Side chain choices in a minibinder for a small fungal protein

The target is a small secreted protein from Sordariomycetes: MRLSIVNFLGLLGVSSHVAAYTPLNITALSTRNGYSVIECWQIDSIPVEARAALNYAFGGDLTRAEWSIIQPRTTVGEAWAPAVQLTVIVNGLIRITSPAPKNASQAMPLPGSEDAAQPPETTLAYIQPGTVSSSLVIAADMKNMSVHAGHFTEFPGDEPTVLVQIPWAGNAAPEHTVLGEGPCHRGSWTF

The starting design is an 84-residue minibinder: MLTVPEFSQEKTDKFDKLLARLEGEDDNDEVEQLIAELKFQLQKHKSGPGDAKESRKELRKVIKQLEKAIDKVLAENKAAKAAA

Predicted complex (target, then binder):
């Protein structure tokens, strides 16, 4: 009987990794312990550099695009993602609260409120055109996973809020690493 | 830049000056969230024929919180530079 001993003496030269590229971070509605939650997702995508662009491909097959026009001054009570989908805001402003408060008409406090011993801490995300961190949200808090609470949305503008919503085939979210609870911030995306 | 047609020009000018104080400073998550909340409250104020008194009260509250957060960031950055 022959034993091969592979000596793994300490080539721990895994580069500690200044990434060569800025990661693509997208705010997501996800599920934790049956509750809708806002998370910041670092998308598992290495960009392809072109002349004046970095091109991040992420996720698998898309199904169809939906152009959504939300009436001005709208508040939507507790709701869930109908499918795992990419949402791109074209016009307007959205405040998302997740998990939805049990008193649905009550505004949620700013980050720093806590004592969520059982449910996740409620957080807010602001979705608006202009930056990657604010223009995109991945909605993956489907009702069959988020049985205890969904999310709550507010559309305060006096003009319609306009979205493009694009489901992924099979409700398959893009590969990602969860960076933390709460939305991605502008500072997590720079060139 | 934030512009607020239905908000006093004096308050708008003060806000722009506060944001200018952050020029060249690192991003701060609390400040970012308060700016986003201010944009939300400004949209509610602009779009509502409702009680302007309540809406103005909320706007003043958020602006005060933002001033405090900006002062804190600037003080922390000054202290960090002095310690280096």

The site on the target combines strand residues, including Arg73, Arg95 and Tyr126, with loops bearing Leu93, Pro156 and His185. The binder lays its second helix across this surface. All structures and outcomes here are computed predictions, with no experimental check. Each mutant is compared with the parent, meaning the best design so far.

Problem: The binder's Asp29, in helix 2, rests against target His185. What does D29Q do?

Solution: Predicted binding is essentially unchanged, and the parent stays. Gln29 adds a hydrogen bond to His185, perhaps offset by binder Gln33 losing contact with target Tyr126.

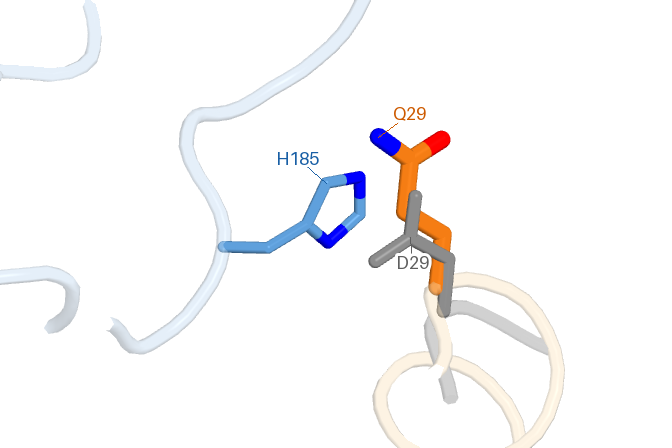
D29Q beside target His185, with the old side chain gray, the new one orange and target residues blue. Here and below, any dashes link polar atoms that lie close in one sampled model; the description keeps to bonds found in a majority of the models.

Problem: Ala36 in helix 2 leans on target Tyr126. What happens when A36G removes its methyl group?

Solution: The mutant scores above the parent and replaces it. Gly36 only grazes Tyr126, and binder Phe40 loses contact with target Leu93. The helix may gain room to settle, but the contacts do not establish why.

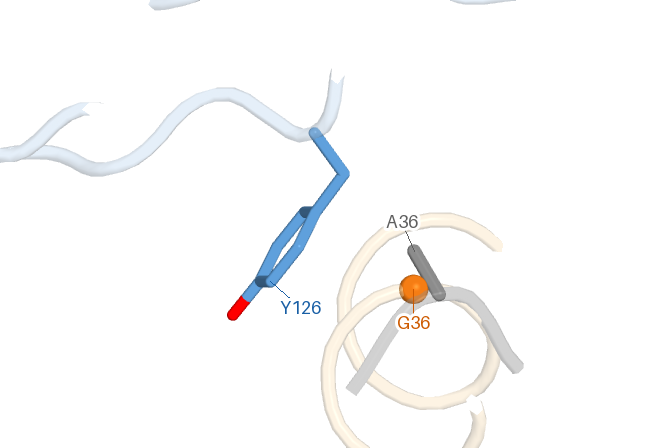
A36G next to target Tyr126.

Problem: Lys44 in helix 2 just brushes target Pro156. How does the aromatic edit K44F fare?

Solution: Predicted binding is reduced, so lysine stays. Phe44 lies against Pro156 and its backbone hydrogen bonds to target Arg73, while salt bridges appear elsewhere. However, binder Ser47 loses its hydrogen bond to the Pro156 backbone. That loss, or the missing positive charge, may outweigh the gains.

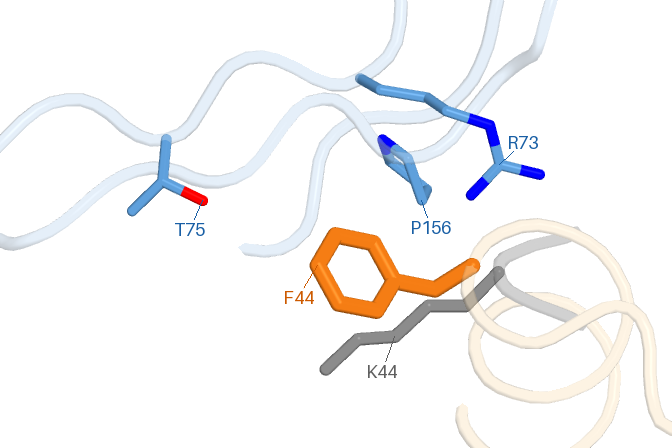
K44F with target Arg73, Thr75 and Pro156.

Problem: Gln43 in helix 2 touches target Pro156 and Gly157, while Pro49 in the following loop has no lasting target contact. What do Q43T and P49N do together?

Solution: Predicted binding is improved, and both edits are carried forward. Thr43 fits against target Leu93 and Pro156, while Asn49 meets target Arg73 and hydrogen bonds to the Pro156 backbone. Threonine's methyl plausibly suits the nonpolar patch, and asparagine can donate a hydrogen bond where proline cannot, but neither edit can be credited alone.

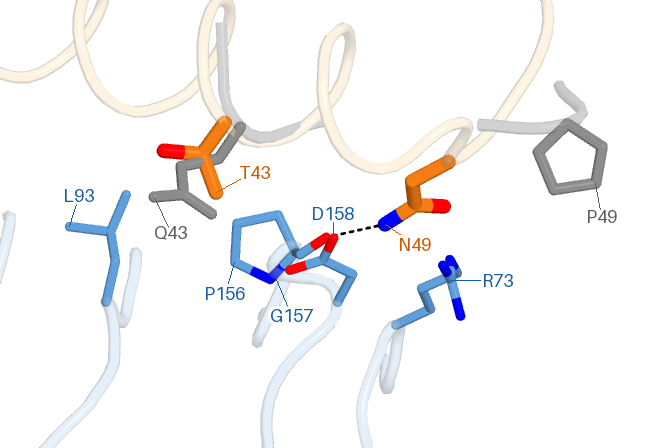
Q43T and P49N with target Arg73, Leu93 and Pro156.

Problem: Lys39 in helix 2 hardly reaches target Leu93 and Gln128. What comes of K39Y?

Solution: It scores about level with the parent and is not kept. Tyr39 settles against both residues, but this extra contact seems to add little.

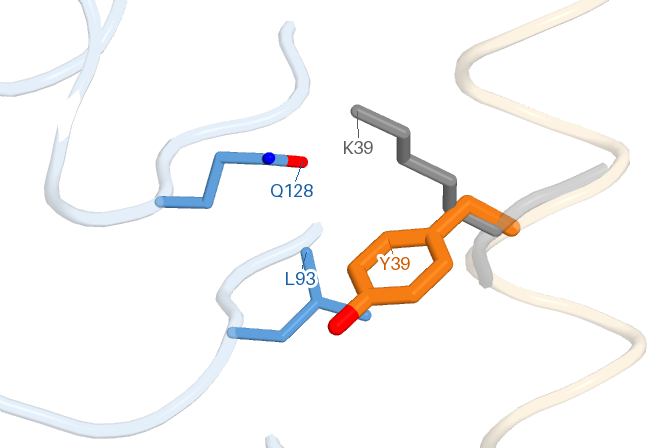
K39Y beside target Leu93 and Gln128.

Problem: Phe40 in helix 2 sits among target Leu93, Arg95, Tyr126, Glu154 and Pro156. What is the effect of F40M?

Solution: The mutant scores far below the parent, and the binder can no longer be placed with confidence. Flexible methionine probably cannot replace the broad, rigid face of the ring.

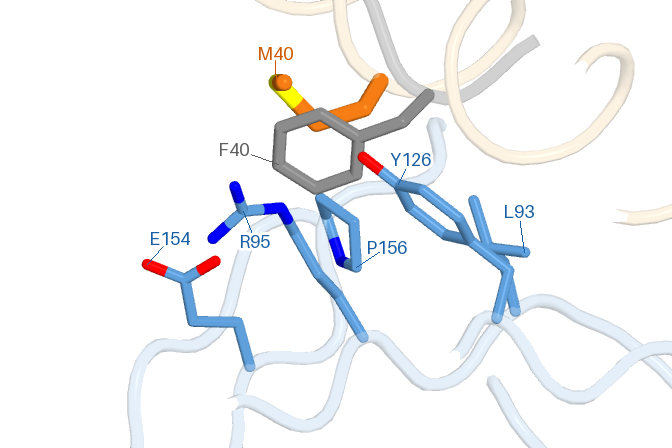
F40M among target Leu93, Arg95, Tyr126, Glu154 and Pro156.

Problem: Gln33 in helix 2 hydrogen bonds to the target's Leu124 backbone and touches its Tyr126 and His185. How does Q33V compare?

Solution: Predicted binding is reduced. Val33 makes only glancing contact with Tyr126, probably because it lacks glutamine's reach, and it has no amide to offer the target backbone.

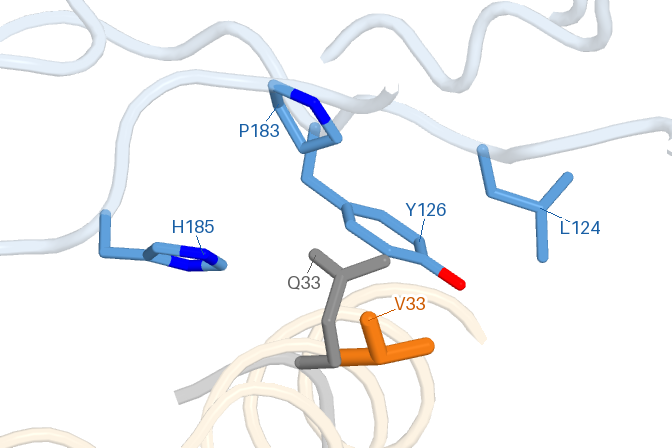
Q33V with target Leu124, Tyr126 and His185.

Problem: The binder's Thr43 lies against target Leu93 and Pro156. What does T43I change?

Solution: Predicted binding is about the same, so threonine remains. Ile43 touches the same pair, suggesting that a branched shape matters more here than the hydroxyl.

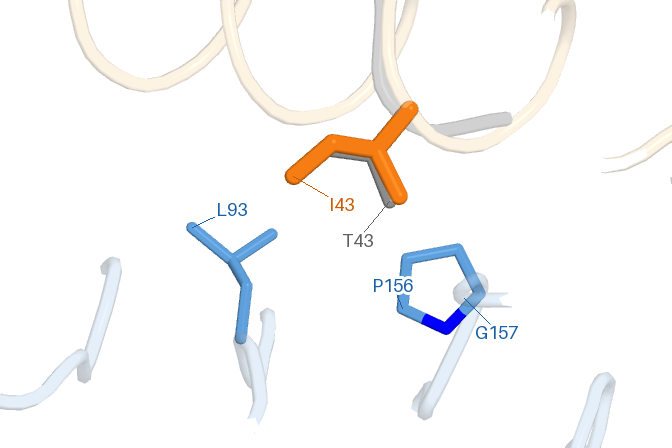
T43I beside target Leu93 and Pro156.

Problem: Glu37 in helix 2 forms a salt bridge with target Arg95 and a hydrogen bond with target Tyr126. What follows from E37L?

Solution: Predicted binding is sharply reduced, with no reliable placement of the binder. Leucine can make neither interaction, which likely leaves both polar groups without their partner.

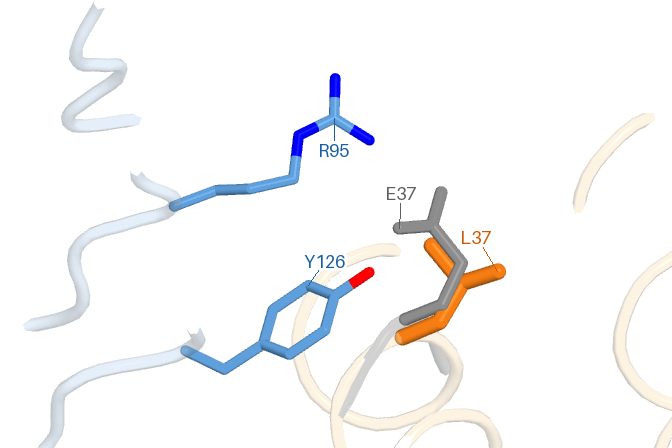
E37L laid onto the parent's pose, with target Arg95 and Tyr126.

Problem: The binder's Lys44 has only a faint contact with target Pro156. What happens when K44E reverses its charge?

Solution: This mutant scores far below the parent. Glu44 finds no stable partner, the binder shifts, and the salt bridge from its Glu37 to target Arg95 is lost. Since phenylalanine also scores below lysine, the positive charge may matter, and target Asp158 might repel an acid.

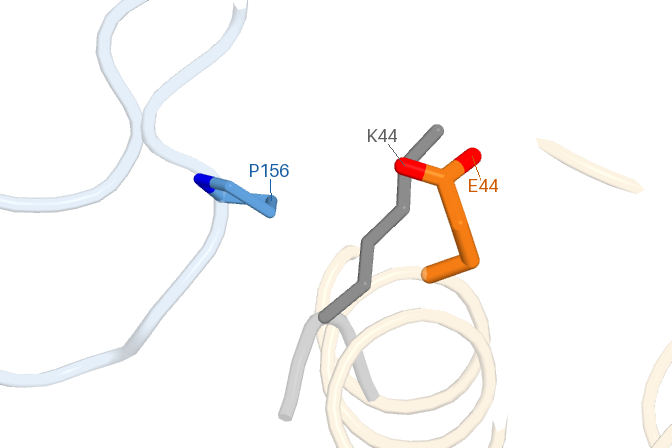
K44E near target Pro156.

Problem: Asp27, in a binder loop, now only skims target Arg186, Gly187 and Ser188. How does D27L fare?

Solution: Predicted binding is improved, making this the new parent. Leu27 rests on target Trp189, and binder Asp29 and Glu32 gain hydrogen bonds to target His185 and the Gly187 backbone, respectively. A nonpolar side chain probably suits the tryptophan ring better than an acid does.

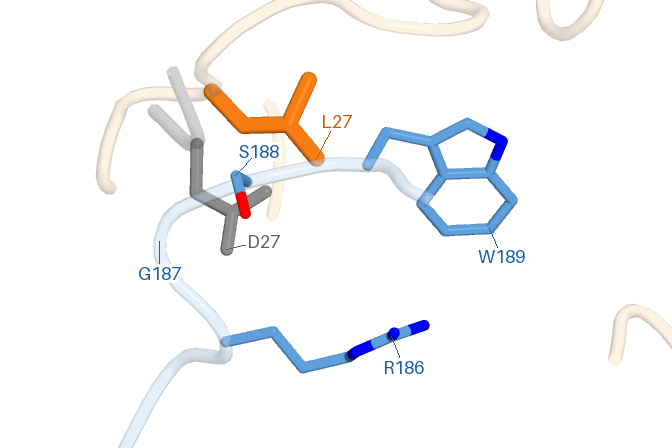
D27L with target Arg186, Gly187, Ser188 and Trp189.

Problem: Binder Leu27 touches target Trp189, and binder Glu37 pairs with target Arg95 and Tyr126. What do L27P and E37F do together?

Solution: The pair scores far below the parent, and its binding position is uncertain. Losing the glutamate could be enough, as E37L suggests, though proline may also distort the loop.

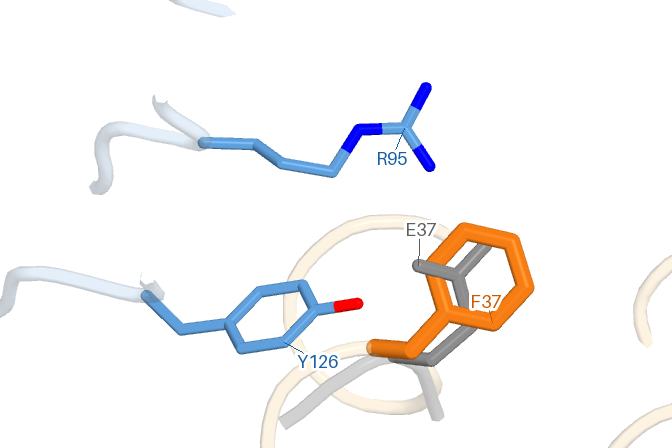
E37F laid onto the parent's pose, with target Arg95 and Tyr126.

Problem: Leu59, in the binder's third helix, has no consistent contact with the target. What does L59I do?

Solution: It scores above the parent and is carried forward. Ile59 makes no regular target contact either, so the interface does not explain the gain. Altered packing within the binder is one possibility.

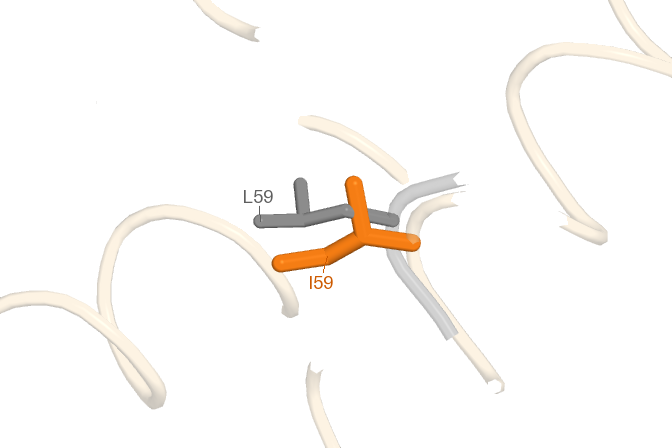
L59I, with no target residue close enough to draw.

Problem: In helix 2, Glu32 hydrogen bonds to the target backbone at Arg186 and Gly187, and Gln33 does so at Leu124. Both touch target His185. What comes of E32H with Q33Y?

Solution: Predicted binding is reduced. His32 lies against His185 and Tyr33 against target Tyr126, but the hydrogen bonds are gone. Ring contacts seem a poor exchange for them, though the cost cannot be divided between the edits.

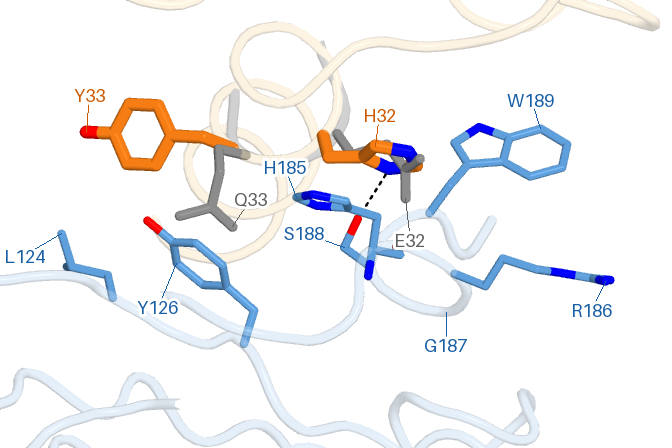
E32H and Q33Y with target Leu124, Tyr126, His185, Arg186 and Gly187.

Problem: Gly48, in the loop after helix 2, has no settled target contact. How does G48D compare?

Solution: Predicted binding is effectively unchanged, and glycine stays. Asp48 scarcely reaches target Arg73, so its charge probably contributes little.

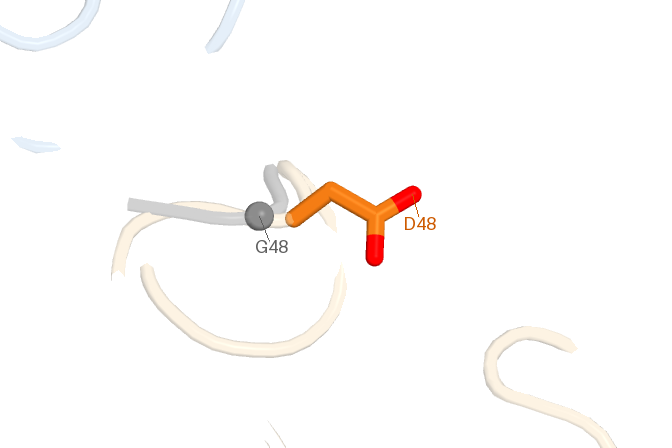
G48D, with no target residue close enough to draw.

Problem: In the current parent, Glu37 still bonds with target Arg95 and Tyr126. What does E37L do in this background?

Solution: Again it scores far below the parent, with no trustworthy pose. The edits kept since the earlier test apparently cannot make up for the lost carboxylate.

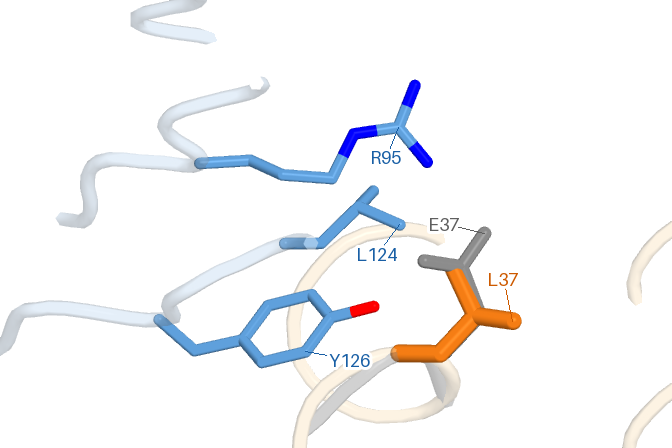
E37L laid onto the parent's pose, with target Arg95, Leu124 and Tyr126.

Problem: Ser47, at the end of helix 2, hydrogen bonds to the target's Arg73 and Pro156 backbone and touches its Gly157 and Asp158. What is the effect of S47N?

Solution: Predicted binding is greatly reduced. Asn47 keeps the Pro156 bond and touches Arg73 and Asp158, but loses its backbone hydrogen bond to Arg73. Binder Thr43 also leaves target Leu93, so the larger side chain may be nudging the helix away.

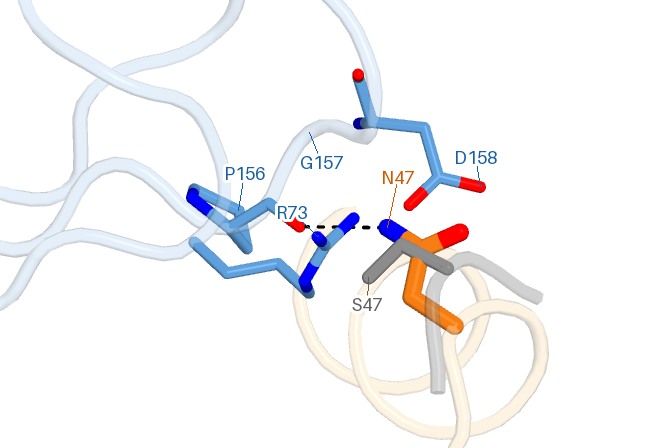
S47N with target Arg73, Pro156, Gly157 and Asp158.

Problem: Ile35 in helix 2 makes no persistent target contact. What follows from I35T?

Solution: The mutant scores below the parent. Thr35 has no lasting contact either, yet binder Glu32 and Gln33 lose hydrogen bonds to target Gly187 and His185, respectively. A smaller, more polar residue may support the helix less well.

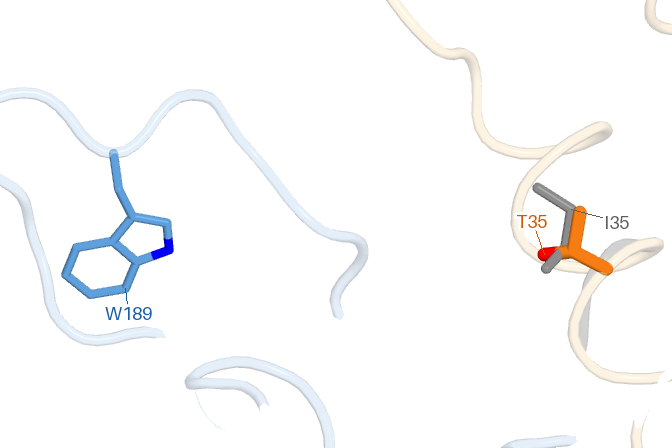
I35T with target Trp189.

The best design carries D27L, A36G, Q43T, P49N and L59I. It scores far above the start and has a confidently predicted interface.

Its sequence is: MLTVPEFSQEKTDKFDKLLARLEGEDLNDEVEQLIGELKFQLTKHKSGNGDAKESRKEIRKVIKQLEKAIDKVLAENKAAKAAA

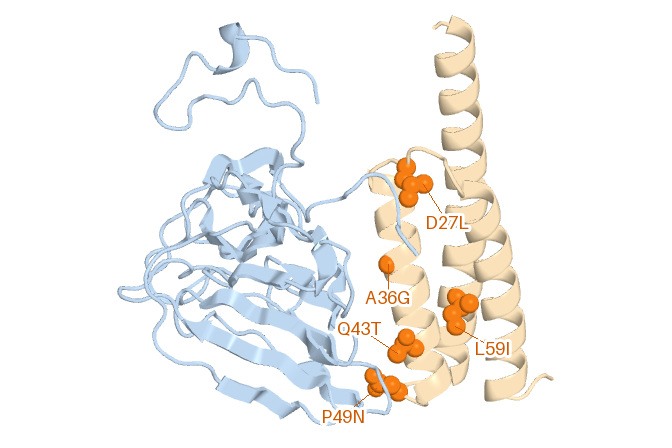
The final complex, with the target pale blue, the binder pale orange and side chains that differ from the start as orange spheres.

The predictions favor a binder helix centered on Glu37, whose carboxylate meets target Arg95 and Tyr126, and Phe40, whose ring lies against the same pair. At one end, they favor long polar side chains, Glu32 and Gln33, that reach the target backbone. At the other, they favor small Ser47 and a branched residue at position 43, either threonine or isoleucine, beside target Pro156, with binder Asn49 against target Arg73.

Around these contacts, predicted binding is best with leucine at binder position 27, glycine at 36, lysine at 44 and isoleucine at 35 and 59, even though several of these hardly meet the target. The predictions argue against nonpolar replacements for Glu37, methionine at 40, giving up the amide at 33, asparagine at 47 and an acid at 44.